Client: What is the starting design, and how does it sit on its target?
Target, a viral fibronectin type-III domain-containing protein: MAITIPPAPEPLGFTDTTPTSLVYKFASNGNGGSKILEWQIGYGTHPSEPQKRIKSGGHSIVTGLKPATIYYFWARGRNAKGWGPWSGRIYRRTDAGARVKLGTVWKEAVPMVRYKGKWVVAEAWVKSGGKWKKAS
Starting minibinder, 74 residues: QKEKDVTLNLVSPDKPVPGKKANYDITYDAKKKRATVKLTFEDDGKKIERLFIFDAPEPPDEVELMFEILSPDN

Computed backbone of the complex, before any changes:
Amino acid sequence: MAITIPPAPEPLGFTDTTPTSLVYKFASNGNGGSKILEWQIGYGTHPSEPQKRIKSGGHSIVTGLKPATIYYFWARGRNAKGWGPWSGRIYRRTDAGARVKLGTVWKEAVPMVRYKGKWVVAEAWVKSGGKWKKAS
Amino acid sequence: QKEKDVTLNLVSPDKPVPGKKANYDITYDAKKKRATVKLTFEDDGKKIERLFIFDAPEPPDEVELMFEILSPDN
Repeated sequence: MAITIPPAPEPLGFTDTTPTSLVYKFASNGNGGSKILEWQIGYGTHPSEPQKRIKSGGHSIVTGLKPATIYYFWARGRNAKGWGPWSGRIYRRTDAGARVKLGTVWKEAVPMVRYKGKWVVAEAWVKSGGKWKKAS
Repeated sequence: QKEKDVTLNLVSPDKPVPGKKANYDITYDAKKKRATVKLTFEDDGKKIERLFIFDAPEPPDEVELMFEILSPDN
């Protein structure tokens, strides 16, 4: 039987989105007649092409993302014949982390803490009805 | 449990706006390497509580807080 490169995987979506991270999930659509040796995620802020590529096992935690930023994601597999085509593109905007009211207008905002001389992104929580809830 | 003036930047990272007085308390989870700053302040006679939680390889000594307002829409 002839071996072909793997088919494009199927994007499944995102879970566990924060202002700086997410989990991207995808599923195999087959292997082209030879075992998959590697899965790869491509992602970035450009809608037409990956800017970064990382190894994956079918889902991956992706960190170091900017808040309130749209990221585009693709996946592909490799077998003995080579890399298959990239999956369909899906995308997710990371959370800003908060909203603040300026006059009559609500604006998205990134909560920040100064730590060791540098501003870092924080998770903001508010107390509502006796319970802590994320501010975003 | 410390009491300090806290600046809340509501406008821009370039020009912080003077904040309201607030009490804050810092706790540190050494297992998770995460710090929590709890703010307590009064607004219009009501006590308000907020948490700021962030990754910290070491316990923080002191903190400043702000909200960076996102710049013009794209």

Consultant: Two binder strands pair with the target through backbone hydrogen bonds: L51 and I53 with the target's W125 and E123, and E64, M66 and E68 with its R114, M112 and V110. Between them, the binder's F52, F54 and F67 cover a hydrophobic surface. Nothing here has been made or tested, so all structures and binding effects are predictions.

Client: The first round is P60→W + E64→F + L70→H. What happens?

Consultant: Predicted binding falls sharply. P60 lay against the target's Y115, E64 formed a salt bridge with its R114, and L70 touched its E108 and V110. The variant cannot be placed reliably, and no single substitution can be blamed.

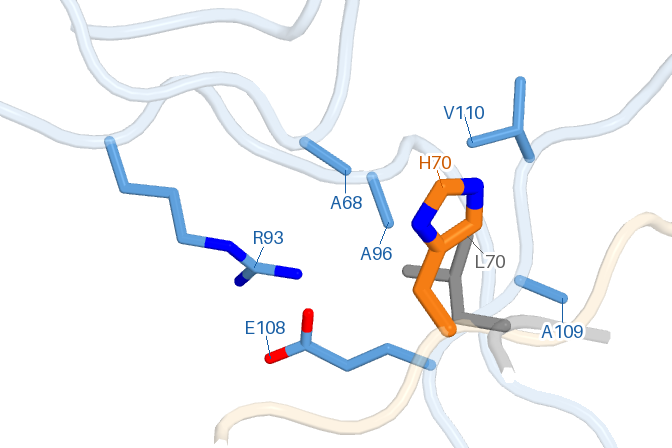
L70→H near the target's E108, A109 and V110, with the old side chain gray, the new one orange and target residues blue. These views use one predicted model apiece and draw its polar contacts as dashes; the text counts only contacts that most of the models share.

Client: What about R50→W?

Consultant: It is predicted to boost binding, and becomes the working design. Arginine touched only the target's V126, whereas tryptophan also reaches A98, A124 and A135. A broad aromatic ring probably suits this nonpolar patch better than a charged group. The binder's E49 also gains a backbone hydrogen bond to the target's K127.

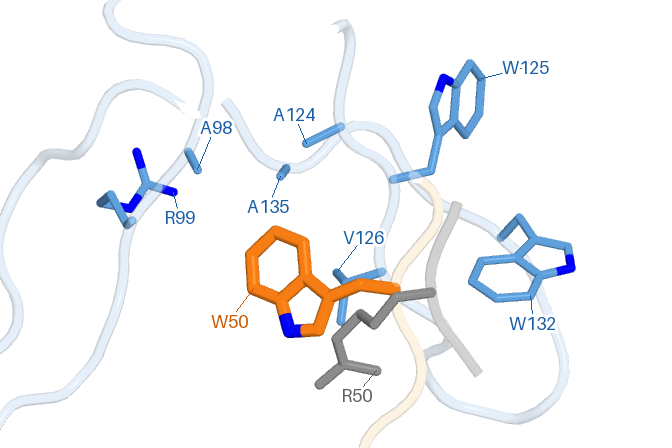
R50→W among the target's A98, A124, V126 and A135.

Client: And F52→M + F67→K + E68→D?

Consultant: That is a far poorer predicted binder, with no dependable pose. The two phenylalanines covered nonpolar target residues, including V100, P111 and V113. Removing both rings and introducing a charge there plausibly hurts, though the effects cannot be separated.

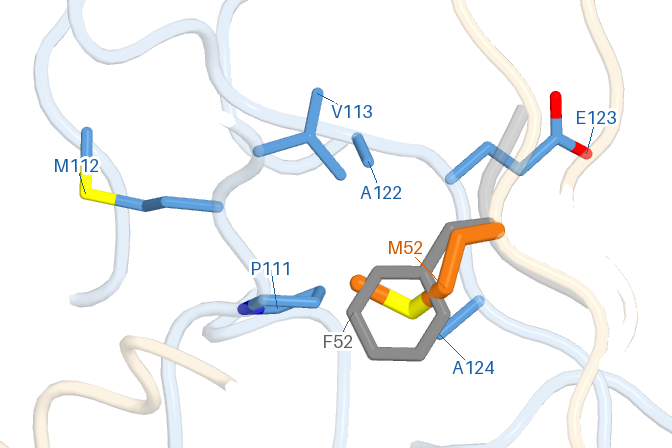
F52→M beside the target's P111, V113 and A122.

Client: How does F52→Y + V63→L fare?

Consultant: It is predicted to bind much more weakly. Tyrosine keeps the target's P111 and A122, but both substituted positions lose V113. The added hydroxyl or the longer leucine may disturb a close fit.

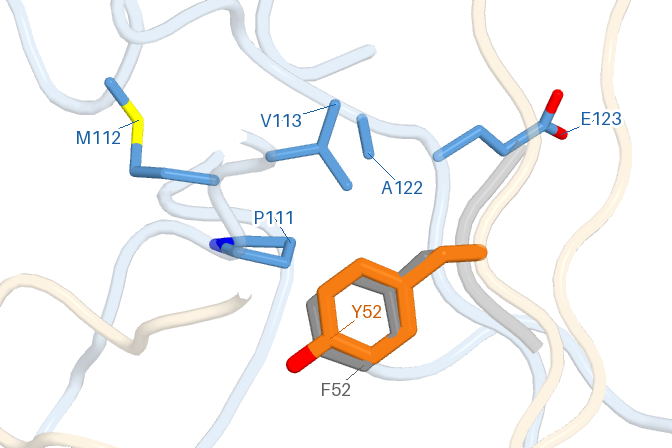
F52→Y with the target's P111, V113 and A122.

Client: What does E64→D do?

Consultant: It is predicted to diminish binding. Aspartate keeps the backbone bond to the target's R114 and the contact with W119, but loses the salt bridge and side-chain contact with R114. In this setting, the shorter acid seems not to reach.

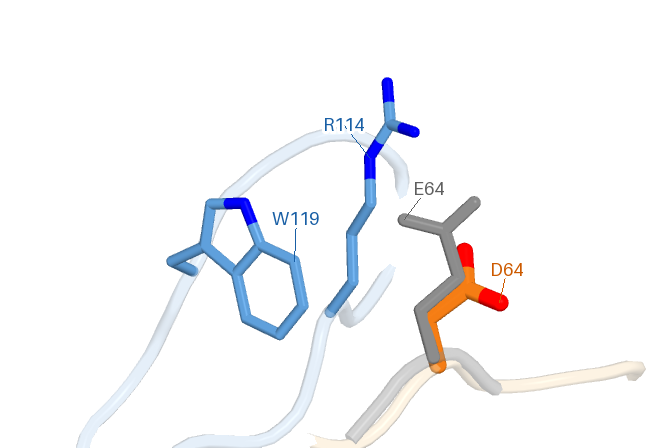
E64→D beside the target's R114 and W119.

Client: Next comes L10→F + I48→V.

Consultant: This is a better predicted binder, and both substitutions enter the working design. L10 only grazed the target's L102, while phenylalanine rests against V100 and L102. The binder's W50 now reaches V100 too. Position 48 makes no lasting target contact either way, so the larger ring is the likelier cause, though it is not isolated.

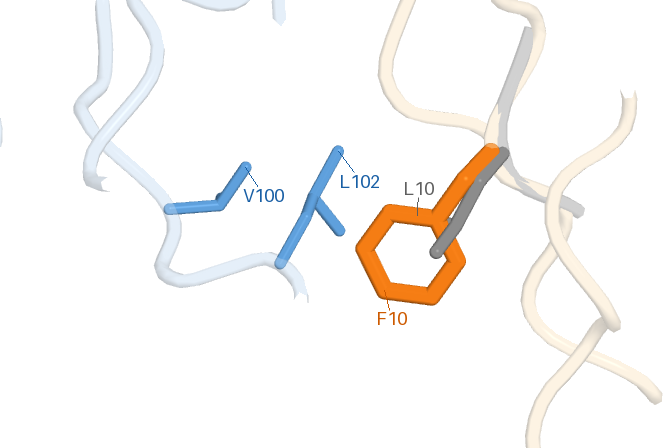
L10→F next to the target's V100 and L102.

Client: What about F54→Y + P60→A?

Consultant: Predicted binding is about the same, so the working design stays. Tyrosine retains the target's V113, Y115, V120 and A122, and alanine still touches Y115. Both sites appear to tolerate these replacements, despite some contacts lost elsewhere.

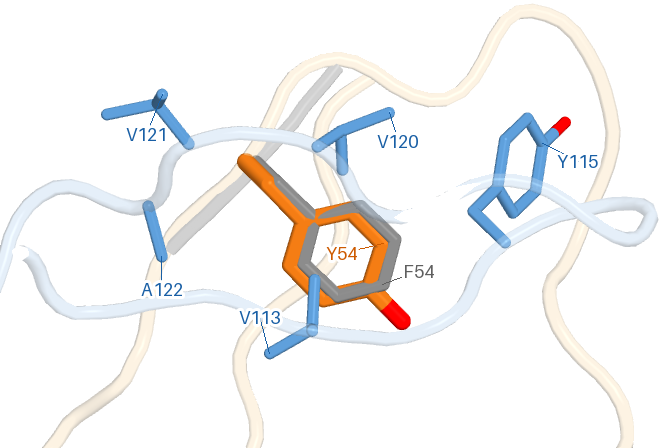
F54→Y among the target's V113, Y115, V120 and A122.

Client: And F41→Y + E64→D + L70→V?

Consultant: The combination is predicted to bind more tightly, and all three are carried forward. Valine keeps the backbone bond to the target's E108 and trades V110 for its A68 and A109, small residues that may suit a compact neighbor. D64 forms the salt bridge with the target's R114, which E64 had lost in the working design. Position 41 stays off the interface. Credit cannot be assigned, but aspartate's effect seems to depend on its surroundings.

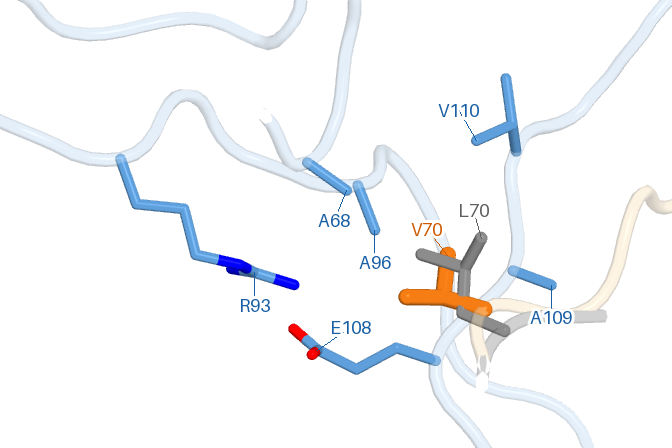
L70→V near the target's A68, E108, A109 and V110.

Client: How about W50→A + E68→F + V70→L?

Consultant: These are predicted to diminish binding greatly. Alanine merely brushes the target where tryptophan covered a wide patch, and the binder's F10 loses the target's V100 and L102. F68 keeps its backbone bond, while L70 loses the target's A109. The missing tryptophan is the likeliest cause.

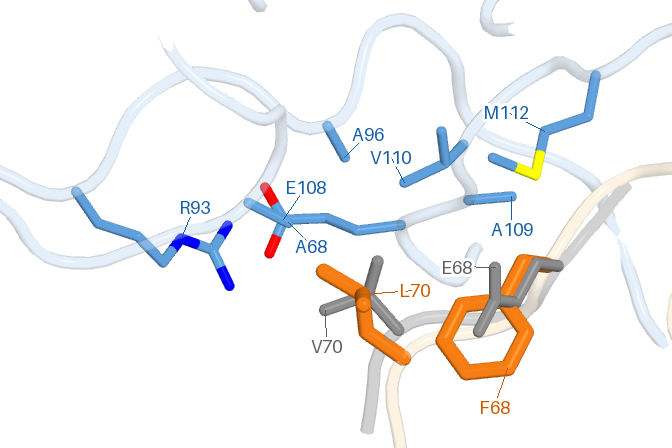
V70→L + E68→F near the target's E108, A109, V110 and M112.

Client: What does E58→Q do?

Consultant: It leaves predicted binding essentially unchanged and is not kept. Glutamine loses the salt bridge to the target's K116 but preserves the backbone hydrogen bond to Y115, suggesting that this charge pair contributes little.

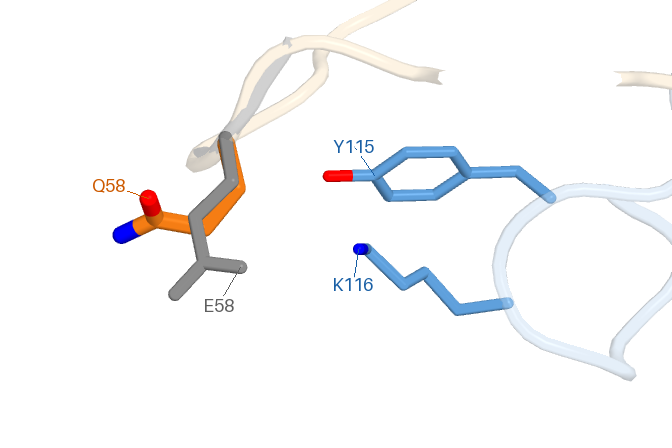
E58→Q beside the target's Y115 and K116.

Client: And K38→H?

Consultant: The variant is predicted to bind about as well, and the working design stands. Histidine lies against the target's W132, which lysine only skimmed, but the added contact brings no evident benefit.

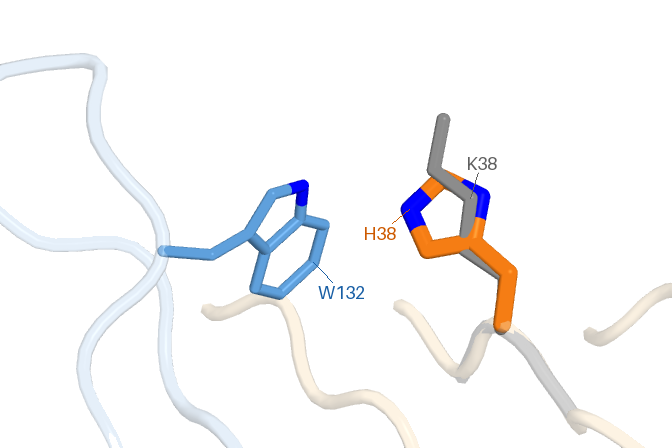
K38→H next to the target's W132.

Client: What happens with E49→K?

Consultant: Predicted binding hardly moves, so E49 stays. A salt bridge with the target's K127 gives way to two positive charges close together, yet the backbone bond and the contacts with K127 and W132 persist. Those probably matter more than the charge.

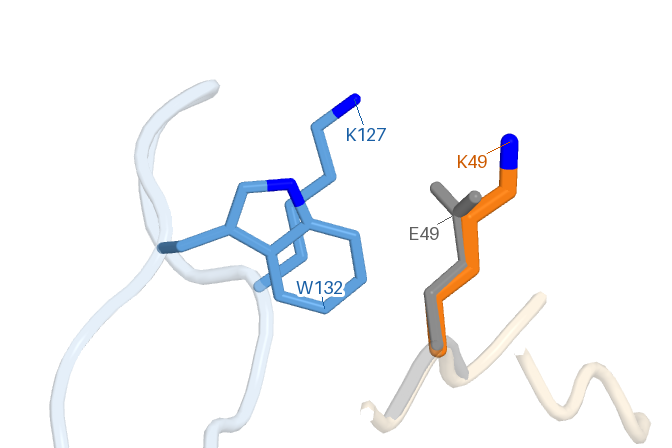
E49→K beside the target's K127 and W132.

Client: Next is M66→P.

Consultant: It is a much poorer predicted binder, with no trustworthy placement. Methionine paired its backbone with the target's M112 and nestled against M112 and W119. Proline lacks an amide hydrogen and fits strands badly, so it probably breaks that pairing.

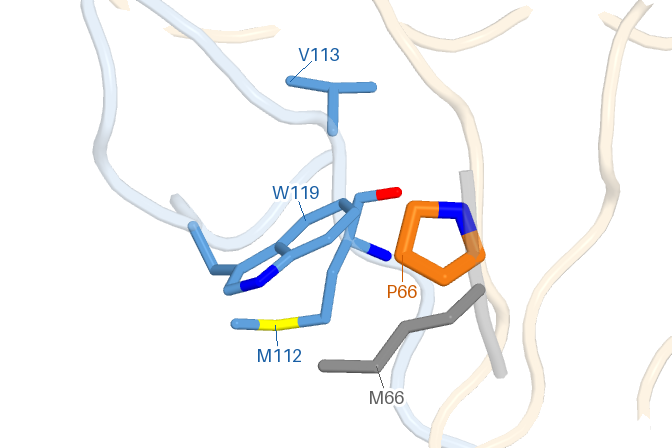
M66→P near the target's M112, V113 and W119.

Client: How does E68→F + I69→N + V70→L fare?

Consultant: It is predicted to bind far more weakly. The backbone bonds to the target's V110 and E108 disappear, as do I69's contacts with its L102 and K107. This end of the binder seems to peel away. Since F68 and L70 kept those bonds in an earlier round, the polar asparagine is a suspect, though not an isolated one.

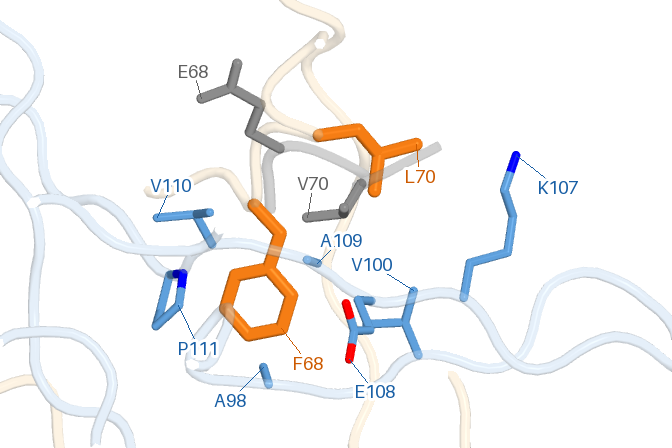
V70→L + E68→F along the target's E108, A109 and V110.

Client: What about D64→Y?

Consultant: Predicted binding drops steeply. Tyrosine keeps the backbone bond to the target's R114 but loses the salt bridge and the W119 contact, and the binder's F10 slips off the target's V100 and L102. A small acid apparently fits here better than a bulky neutral ring.

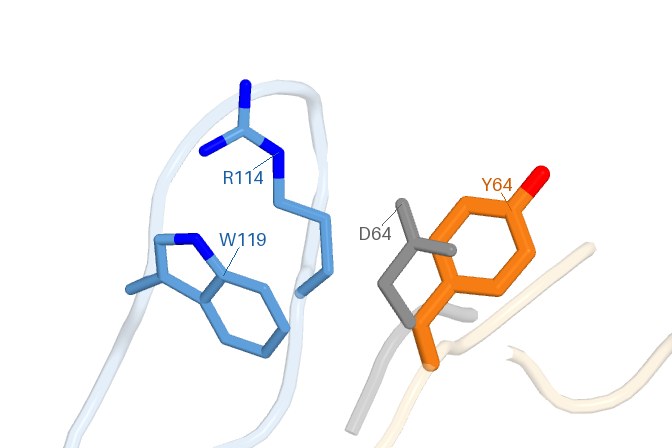
D64→Y beside the target's R114 and W119.

Client: And L65→F + M66→G + I69→G?

Consultant: Together they are predicted to diminish binding severely. F65 loses leucine's contact with the target's V113. G66 keeps its backbone bond but has no side chain for the target's M112 and W119, and G69 gives up its L102 and K107. Lost hydrophobic contact and a floppier strand may both contribute.

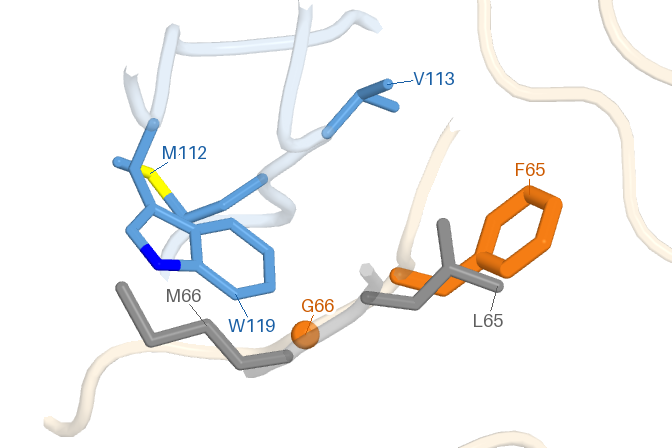
M66→G + L65→F near the target's M112, V113 and W119.

Client: What does I26→V + W50→A + V70→L do?

Consultant: It makes a far poorer predicted binder. Alanine again leaves the target's patch around A98, V100 and A124 uncovered, and leucine loses the target's A68 and A109. Position 26 lies off the interface. The result fits an important role for W50, although W50→A never appears without V70→L.

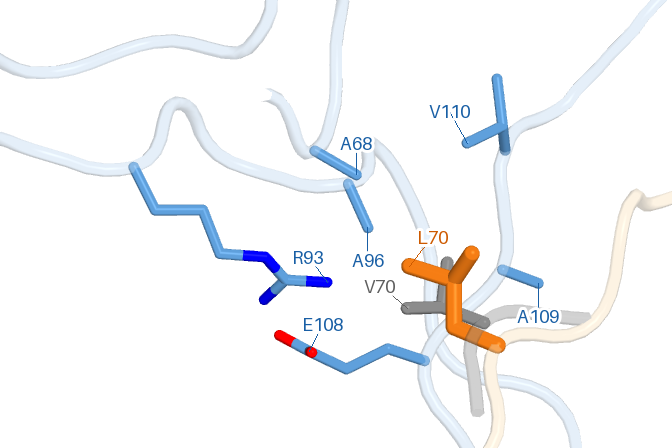
V70→L near the target's A68, E108 and A109.

Client: How about I53→R + F54→A?

Consultant: The pair is predicted to bind much more weakly, and its position on the target is uncertain. I53 made a backbone bond with the target's E123, while F54 covered V113, Y115 and V120. Tyrosine was tolerated at 54, so losing the ring may be the problem, but arginine could share the blame.

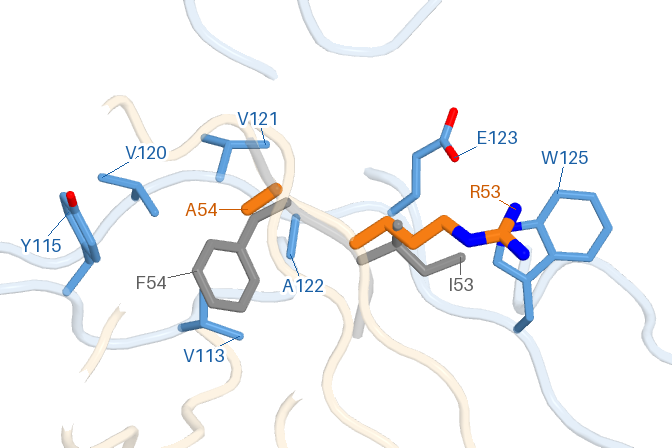
F54→A + I53→R near the target's V113, Y115, V120 and E123.

Client: And M66→Y?

Consultant: It is predicted to diminish binding. Tyrosine keeps the backbone bond and still touches the target's M112 and W119, although the binder's F52 loses M112. The contacts do not clearly explain the decline; flexible methionine may simply fit better.

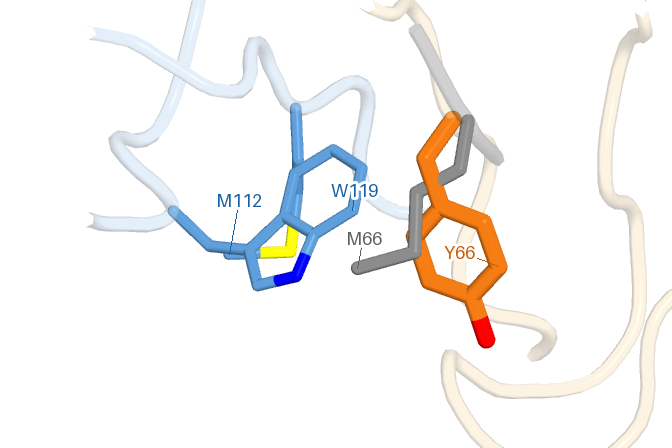
M66→Y beside the target's M112 and W119.

Client: Which design is best overall?

Consultant: The working design from the eighth round, carrying L10→F + F41→Y + I48→V + R50→W + E64→D + L70→V. It is a far better predicted binder than the start, and its interface is modelled with confidence.
Final sequence: QKEKDVTLNFVSPDKPVPGKKANYDITYDAKKKRATVKLTYEDDGKKVEWLFIFDAPEPPDEVDLMFEIVSPDN

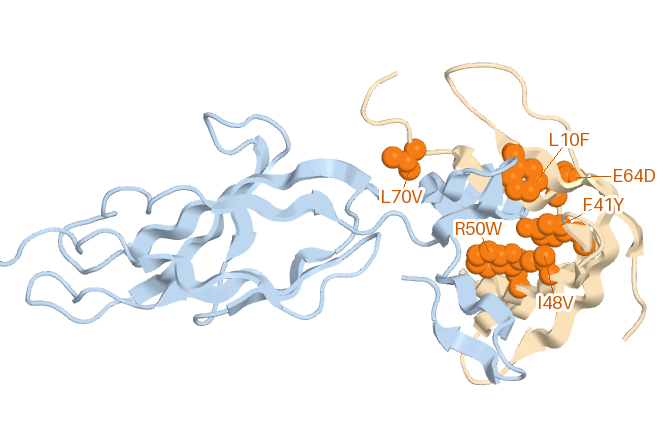
The whole final complex, with the target pale blue, the binder pale orange and side chains that differ from the start as orange spheres.

Client: So what does this target want from a binder?

Consultant: The predictions favor two paired strands, with binder positions 49, 51 and 53 along the target's K127, W125 and E123, and 64, 66, 68 and 70 along its R114, M112, V110 and E108. Between them, they favor broad hydrophobic coverage: tryptophan at 50, phenylalanine at 52 and 67, and an aromatic ring at 54. Methionine suits 66, and an acid that reaches the target's R114 suits 64. With less certainty, since they changed only in combinations, phenylalanine suits 10, isoleucine 69 and valine 70.

The charges at binder positions 38, 49 and 58 appear negotiable. The predictions argue against proline in the paired strand, tyrosine at 64 or 66, and combinations that strip away the main hydrophobic side chains or make them polar.